The target is a TusA-related sulfurtransferase from Planctomycetia.

Target sequence: MKVHSLNCQGMNCPMPIVELTKAARTLSEGDQIEVTATDMAFKPDVEAWARRMGHQITSYESDGEVQKAVISLGPPK

Starting nanobody, numbered sequentially along the chain: QWQLVESGGGLVQAGGSLRLSCTASGFAVSDYDMAWYRQTAGNEREWVAFIVVDGQTEYAKSVKGRFTISRDNAKNTVYLQMNSLKPEDTAVYYCATTDFDPETHIFRKYWGQGTPVTVSS

Computed backbone of the complex, before any changes:
Amino acid sequence: MKVHSLNCQGMNCPMPIVELTKAARTLSEGDQIEVTATDMAFKPDVEAWARRMGHQITSYESDGEVQKAVISLGPPK
Amino acid sequence: QWQLVESGGGLVQAGGSLRLSCTASGFAVSDYDMAWYRQTAGNEREWVAFIVVDGQTEYAKSVKGRFTISRDNAKNTVYLQMNSLKPEDTAVYYCATTDFDPETHIFRKYWGQGTPVTVSS
């Protein structure tokens, strides 16, 4: 199981999702991505992305400025 | 083509209630996550509430307990019931959805035109 860190702070929609998509292509089922973002659209966007790709968001935290999500990769679609 | 049309905005006194509607065409609201955002002058749009395909809902901390998102699949419409309104809820409210194609990896976000809400003291 690999854990990949991805920093998307300062990126605006759709760029955090583009970066998540790129990172996921280099990883396998069961690997994790830990992503940080500041875009105010990030939470609904990452939820929609994970559902469509078959991934699971295992945690989400926000301090009001920085959001951190942990995503567990599902089977390839 | 996908369209979203918001309605129901207006002027309301603090403590009051308002229900926003978002009617979709070109797709079924039951097939996609649907979200409400709001935008105050000079700021980015911030998410307020969303409802996922299986019906689970999530809310921003600032509105939790006061706002309720819901969906009527027969009318292809998503609602935002806003109770106990405060002056800081004043914003233009937008309905949105996303389409991510897992084959092409294209992420598209679709927005309505917005409905303004003003909450006076």

All structures and outcomes here come from computational predictions of the binding interface, not from measurements.

In the first trial, H105Y with K109R likely disfavors complex formation, so the starting design remains the baseline. Both positions lie in the binder's CDR3 loop, where H105 rests against target T21 and R25 and hydrogen-bonds to the latter, while K109 forms a salt bridge with target D45. The variant has no reliable pose, so it is unclear which larger side chain is the problem.

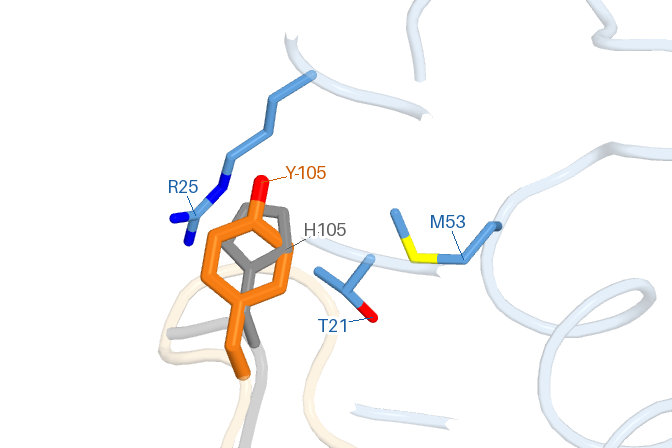
H105Y, with the old side chain in gray, the new one in orange, and target T21, R25 and M53 in blue. Throughout, dashed lines are the polar contacts of just the one model drawn; a bond that most other predictions lack is treated as absent in the text.

Next come F107Y and K109H, and predicted affinity drops sharply relative to the baseline. The binder's F107, also in CDR3, normally lies against target P14, I17 and D45. Tyrosine would bring a hydroxyl to this partly nonpolar patch, and mostly neutral histidine would be a poor partner for target D45. Both are inferences, since the variant cannot be placed with confidence.

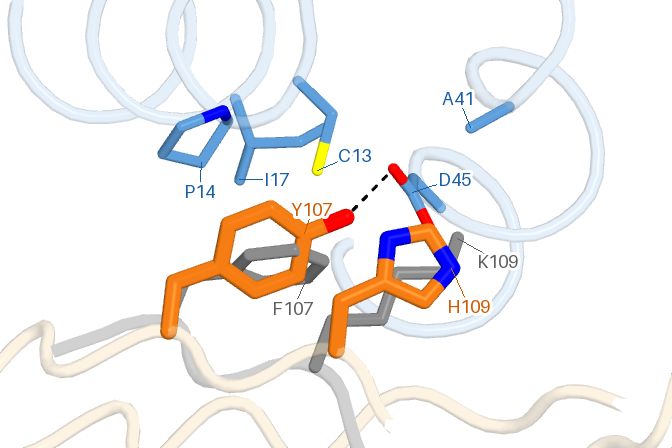
F107Y and K109H beside target P14, I17 and D45.

The modelled affinity of the D33P, A35V, F100Y and K109N variant comes out far behind the baseline. In CDR1, D33 ordinarily pairs with target R51 and A35 touches target P44. In CDR3, F100 nestles among target I17, W49, R52 and M53. No dependable pose emerges, but losing the charges at binder positions 33 and 109 is a plausible cost.

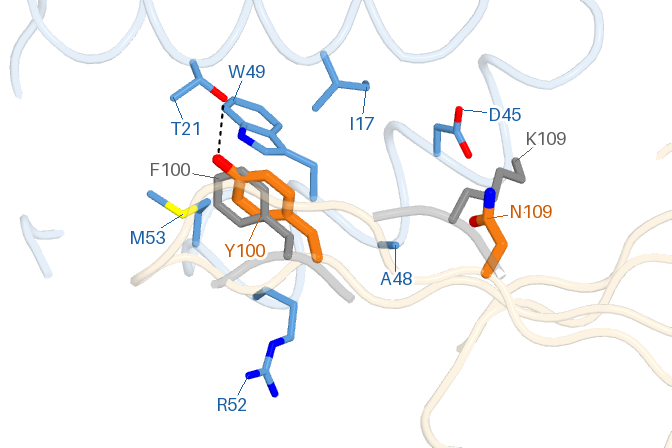
F100Y and K109N with target I17, D45, W49, R52 and M53.

With Y32W, F50H, T98F and F100L, the predicted complex seems much more loosely bound. F50, in CDR2, covers target K43, P44 and E47, whereas CDR1's Y32 only grazes target R52, and CDR3's T98 skims target D45 and A48. The changes add bulk at the light contacts and replace two well-packed phenylalanines. Either could hurt, and the new geometry is too uncertain to tell.

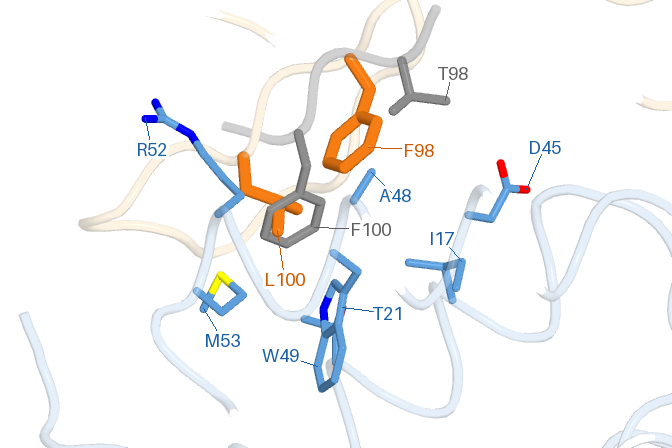
F100L and T98F near target D45, A48, W49 and R52.

D33K with P102I likely disfavors complex formation strongly. P102, in CDR3, only brushes target R52 and M53, but D33K puts a positive charge where an acid paired with target R51. Repulsion is a reasonable guess, though no trustworthy structure supports it.

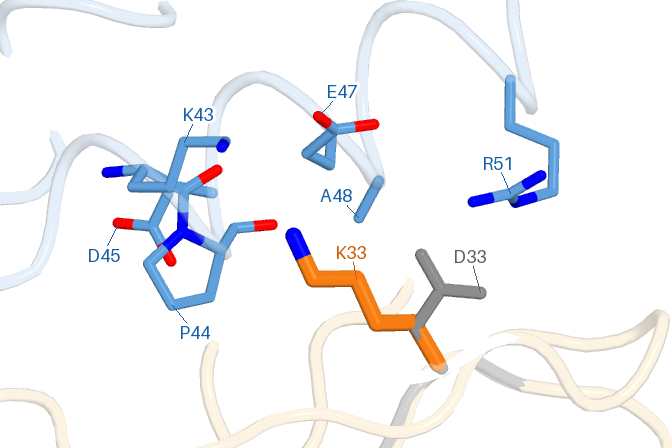
D33K, laid onto the baseline's pose, near target E47, A48 and R51.

The next trial puts V52R and F100I on the binder, and computed affinity decreases. The CDR2 valine sits at the edge of target R51, so arginine there could bring like charges together. Isoleucine also lacks the ring that F100 lays against target W49. The variant's own contacts remain unresolved.

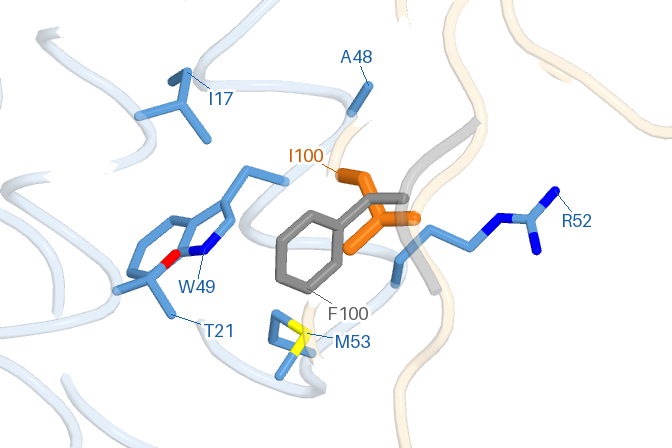
F100I among target I17, W49, R52 and M53.

The H105D and F107R variant comes out far behind the baseline in predicted affinity. Its pose is uncertain, but arginine would put a charge beside nonpolar target P14 and I17. Aspartate complements target R25 in charge, yet it may be too short, or its partner change may mask any benefit.

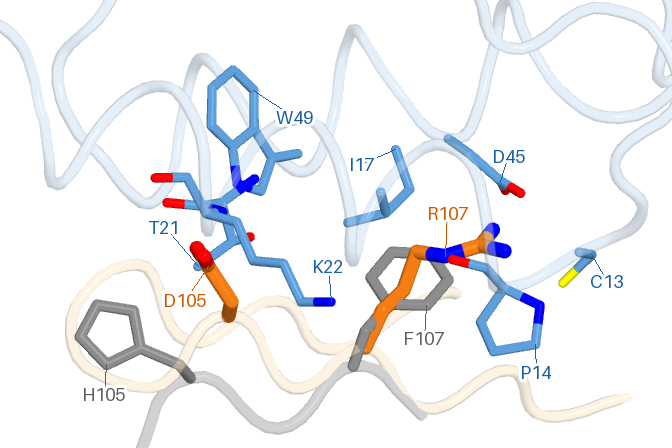
F107R and H105D, laid onto the baseline's pose, near target P14, I17 and T21.

With F50L, V53T, F100Y and F107Y, the modelled complex seems far more loosely bound. V53, in CDR2, normally leans on target R51. Each change shrinks a nonpolar contact residue or makes it more polar, which may erode packing, although no convincing pose is available.

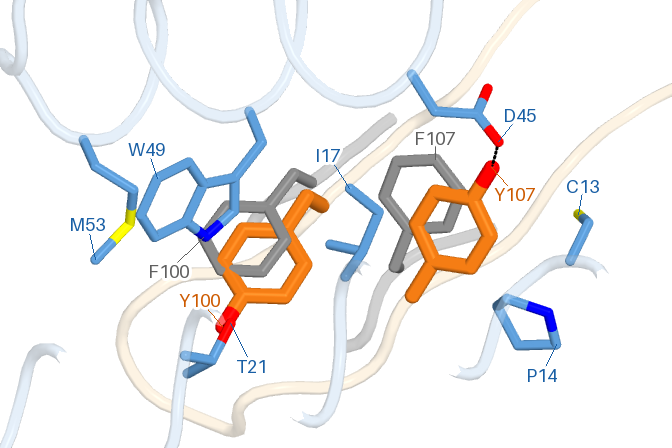
F100Y and F107Y near target P14, I17 and W49.

Q56R with H105E likely favors complex formation, and this variant becomes the baseline. Q56, in CDR2, has no lasting contact, while arginine forms a salt bridge with target E47. Binder E105 still rests on target T21 and trades histidine's hydrogen bond to target R25 for a salt bridge. Binder T98 and P102 also settle against target A48 and R52, respectively. Charge matching probably explains the gain, though neither change can take the credit alone.

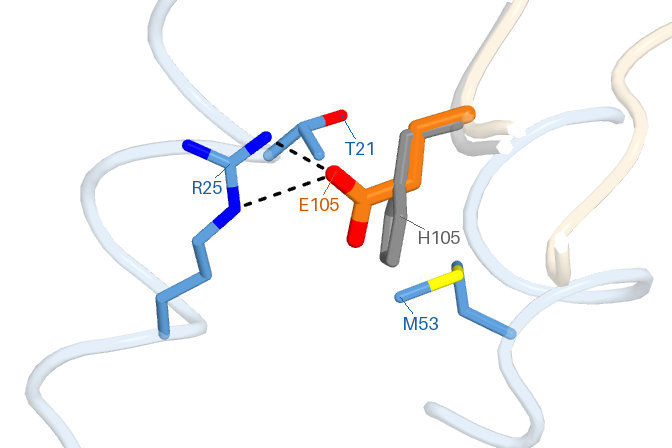
H105E beside target T21, R25 and M53.

Adding V52T, T98I, I106E and F107L increases predicted affinity, and all four carry into the baseline. Binder I98 packs against target P44, replacing threonine's hydrogen bond to target D45 and contact with A48. Binder L107 keeps target P14 and D45 but gives up C13 and I17, while binder T52 and E106 make no consistent contact. The new nonpolar packing may help, but the contacts do not fully explain the gain.

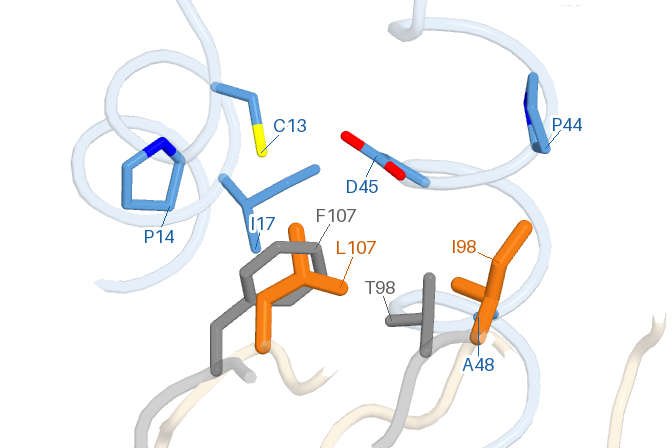
F107L and T98I near target P14, P44 and D45.

The computed affinity of the F50L and K109I variant comes out behind this baseline. Leucine keeps target P44 and E47 but loses K43, which binder E58 now packs against. Isoleucine cannot form lysine's salt bridge with target D45. Either loss could account for the decline.

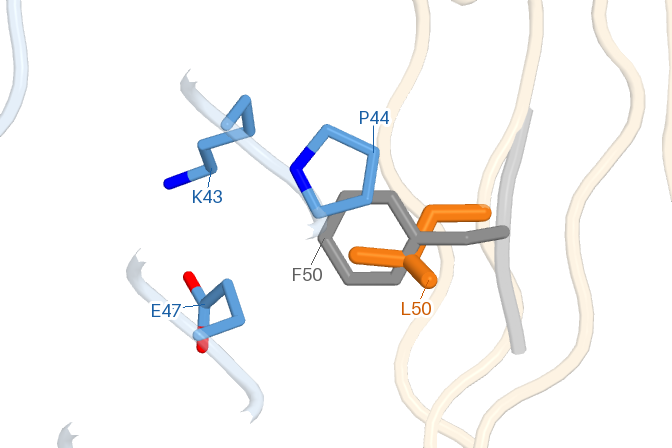
F50L beside target K43, P44 and E47.

With F50W, R56K, D99S and F100Y, the predicted complex seems much looser. Binder Y100 keeps its packing and adds a hydrogen bond to target T21. However, binder K56 scarcely reaches target E47, S99 drops a CDR3 salt bridge with target R52, W50 loses target K43, and V53 leaves target R51. These losses apparently outweigh the new bond.

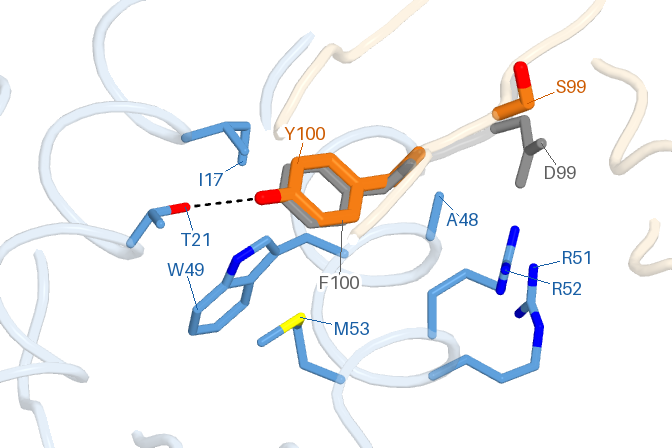
F100Y and D99S near target T21, W49 and R52.

R56Q with F100L likely disfavors complex formation. Glutamine gives up the salt bridge to target E47. Leucine retains target W49, R52 and M53 but no longer reaches I17. Binder V53 again leaves target R51, and new packing by binder Y37 and E105 seems not to compensate.

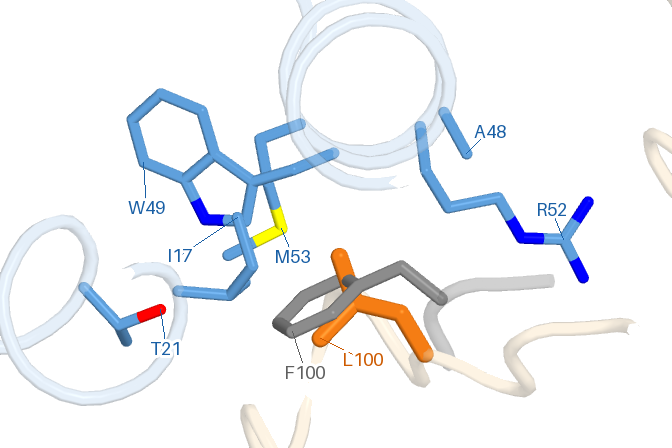
F100L among target I17, W49, R52 and M53.

With A28T, E58D, T104S and L107F on the binder, modelled affinity falls steeply. The restored phenylalanine regains target C13 and I17, D58 keeps CDR2's salt bridge with target K43, and binder positions 28 and 104 still lack steady contacts. These direct contacts do not explain the drop, though binder D99 loses its salt bridge with target R52, which may contribute.

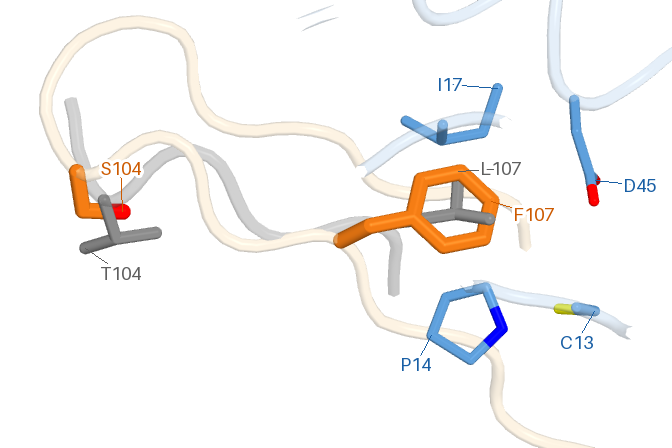
L107F and T104S with target C13, P14, I17 and D45.

The expected affinity of the R56N, I98Y, L107F and K109R variant comes out far behind the baseline. Asparagine cannot keep the salt bridge to target E47, and tyrosine may crowd target P44. Without a credible pose, both explanations are tentative.

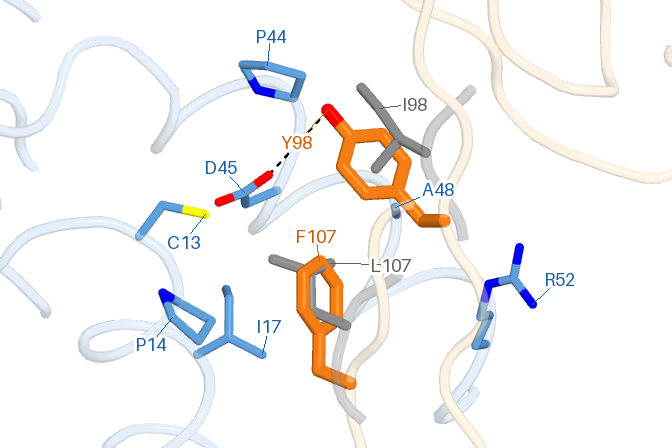
I98Y and L107F near target P14, P44 and D45.

With D33A and P102F, the computed complex seems much more loosely bound. Alanine removes the charge facing target R51, while phenylalanine replaces a proline that rests on target R52 and K77 and may stiffen CDR3. The resulting arrangement is uncertain.

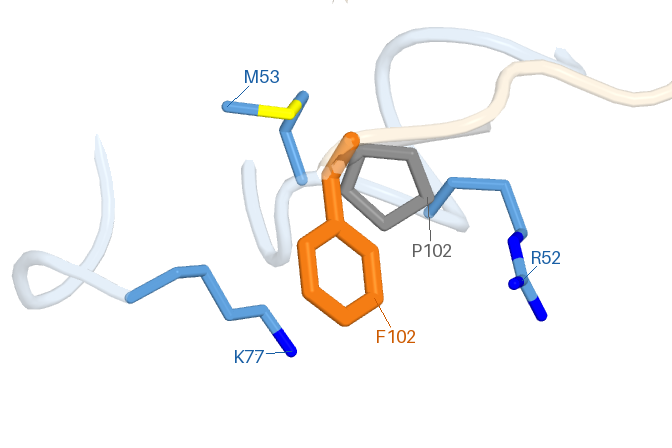
P102F beside target R52, M53 and K77.

The best design overall carries V52T, Q56R, T98I, H105E, I106E and F107L. It has a confidently modelled interface and is predicted to bind far better than the start.

Final sequence: QWQLVESGGGLVQAGGSLRLSCTASGFAVSDYDMAWYRQTAGNEREWVAFITVDGRTEYAKSVKGRFTISRDNAKNTVYLQMNSLKPEDTAVYYCATIDFDPETEELRKYWGQGTPVTVSS

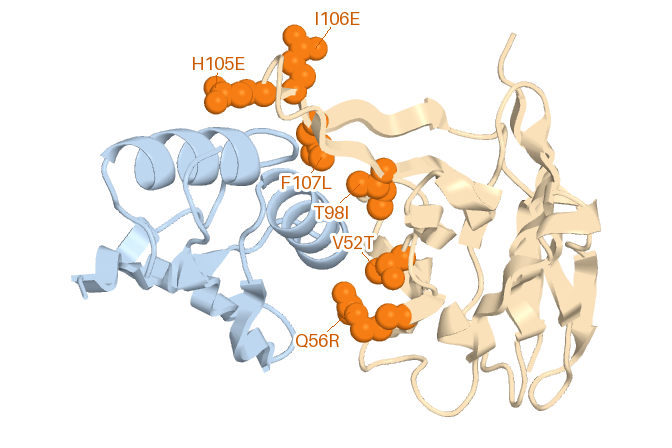
The final complex, with the target pale blue, the binder pale orange and the changed side chains as orange spheres.

The predictions favor a binder that matches this target's charges: acids at binder positions 33, 58, 99 and 105 for target R51, K43, R52 and R25, respectively, plus binder R56 and K109 for target E47 and D45. For packing, they favor phenylalanine at binder positions 50 and 100, medium aliphatic side chains at 98 and 107, and proline at 102. Every trial combines changes, so each preference is an inference. On that evidence, avoid removing or reversing paired charges, making nonpolar contacts more polar, or assuming that a bigger side chain with more contacts will help.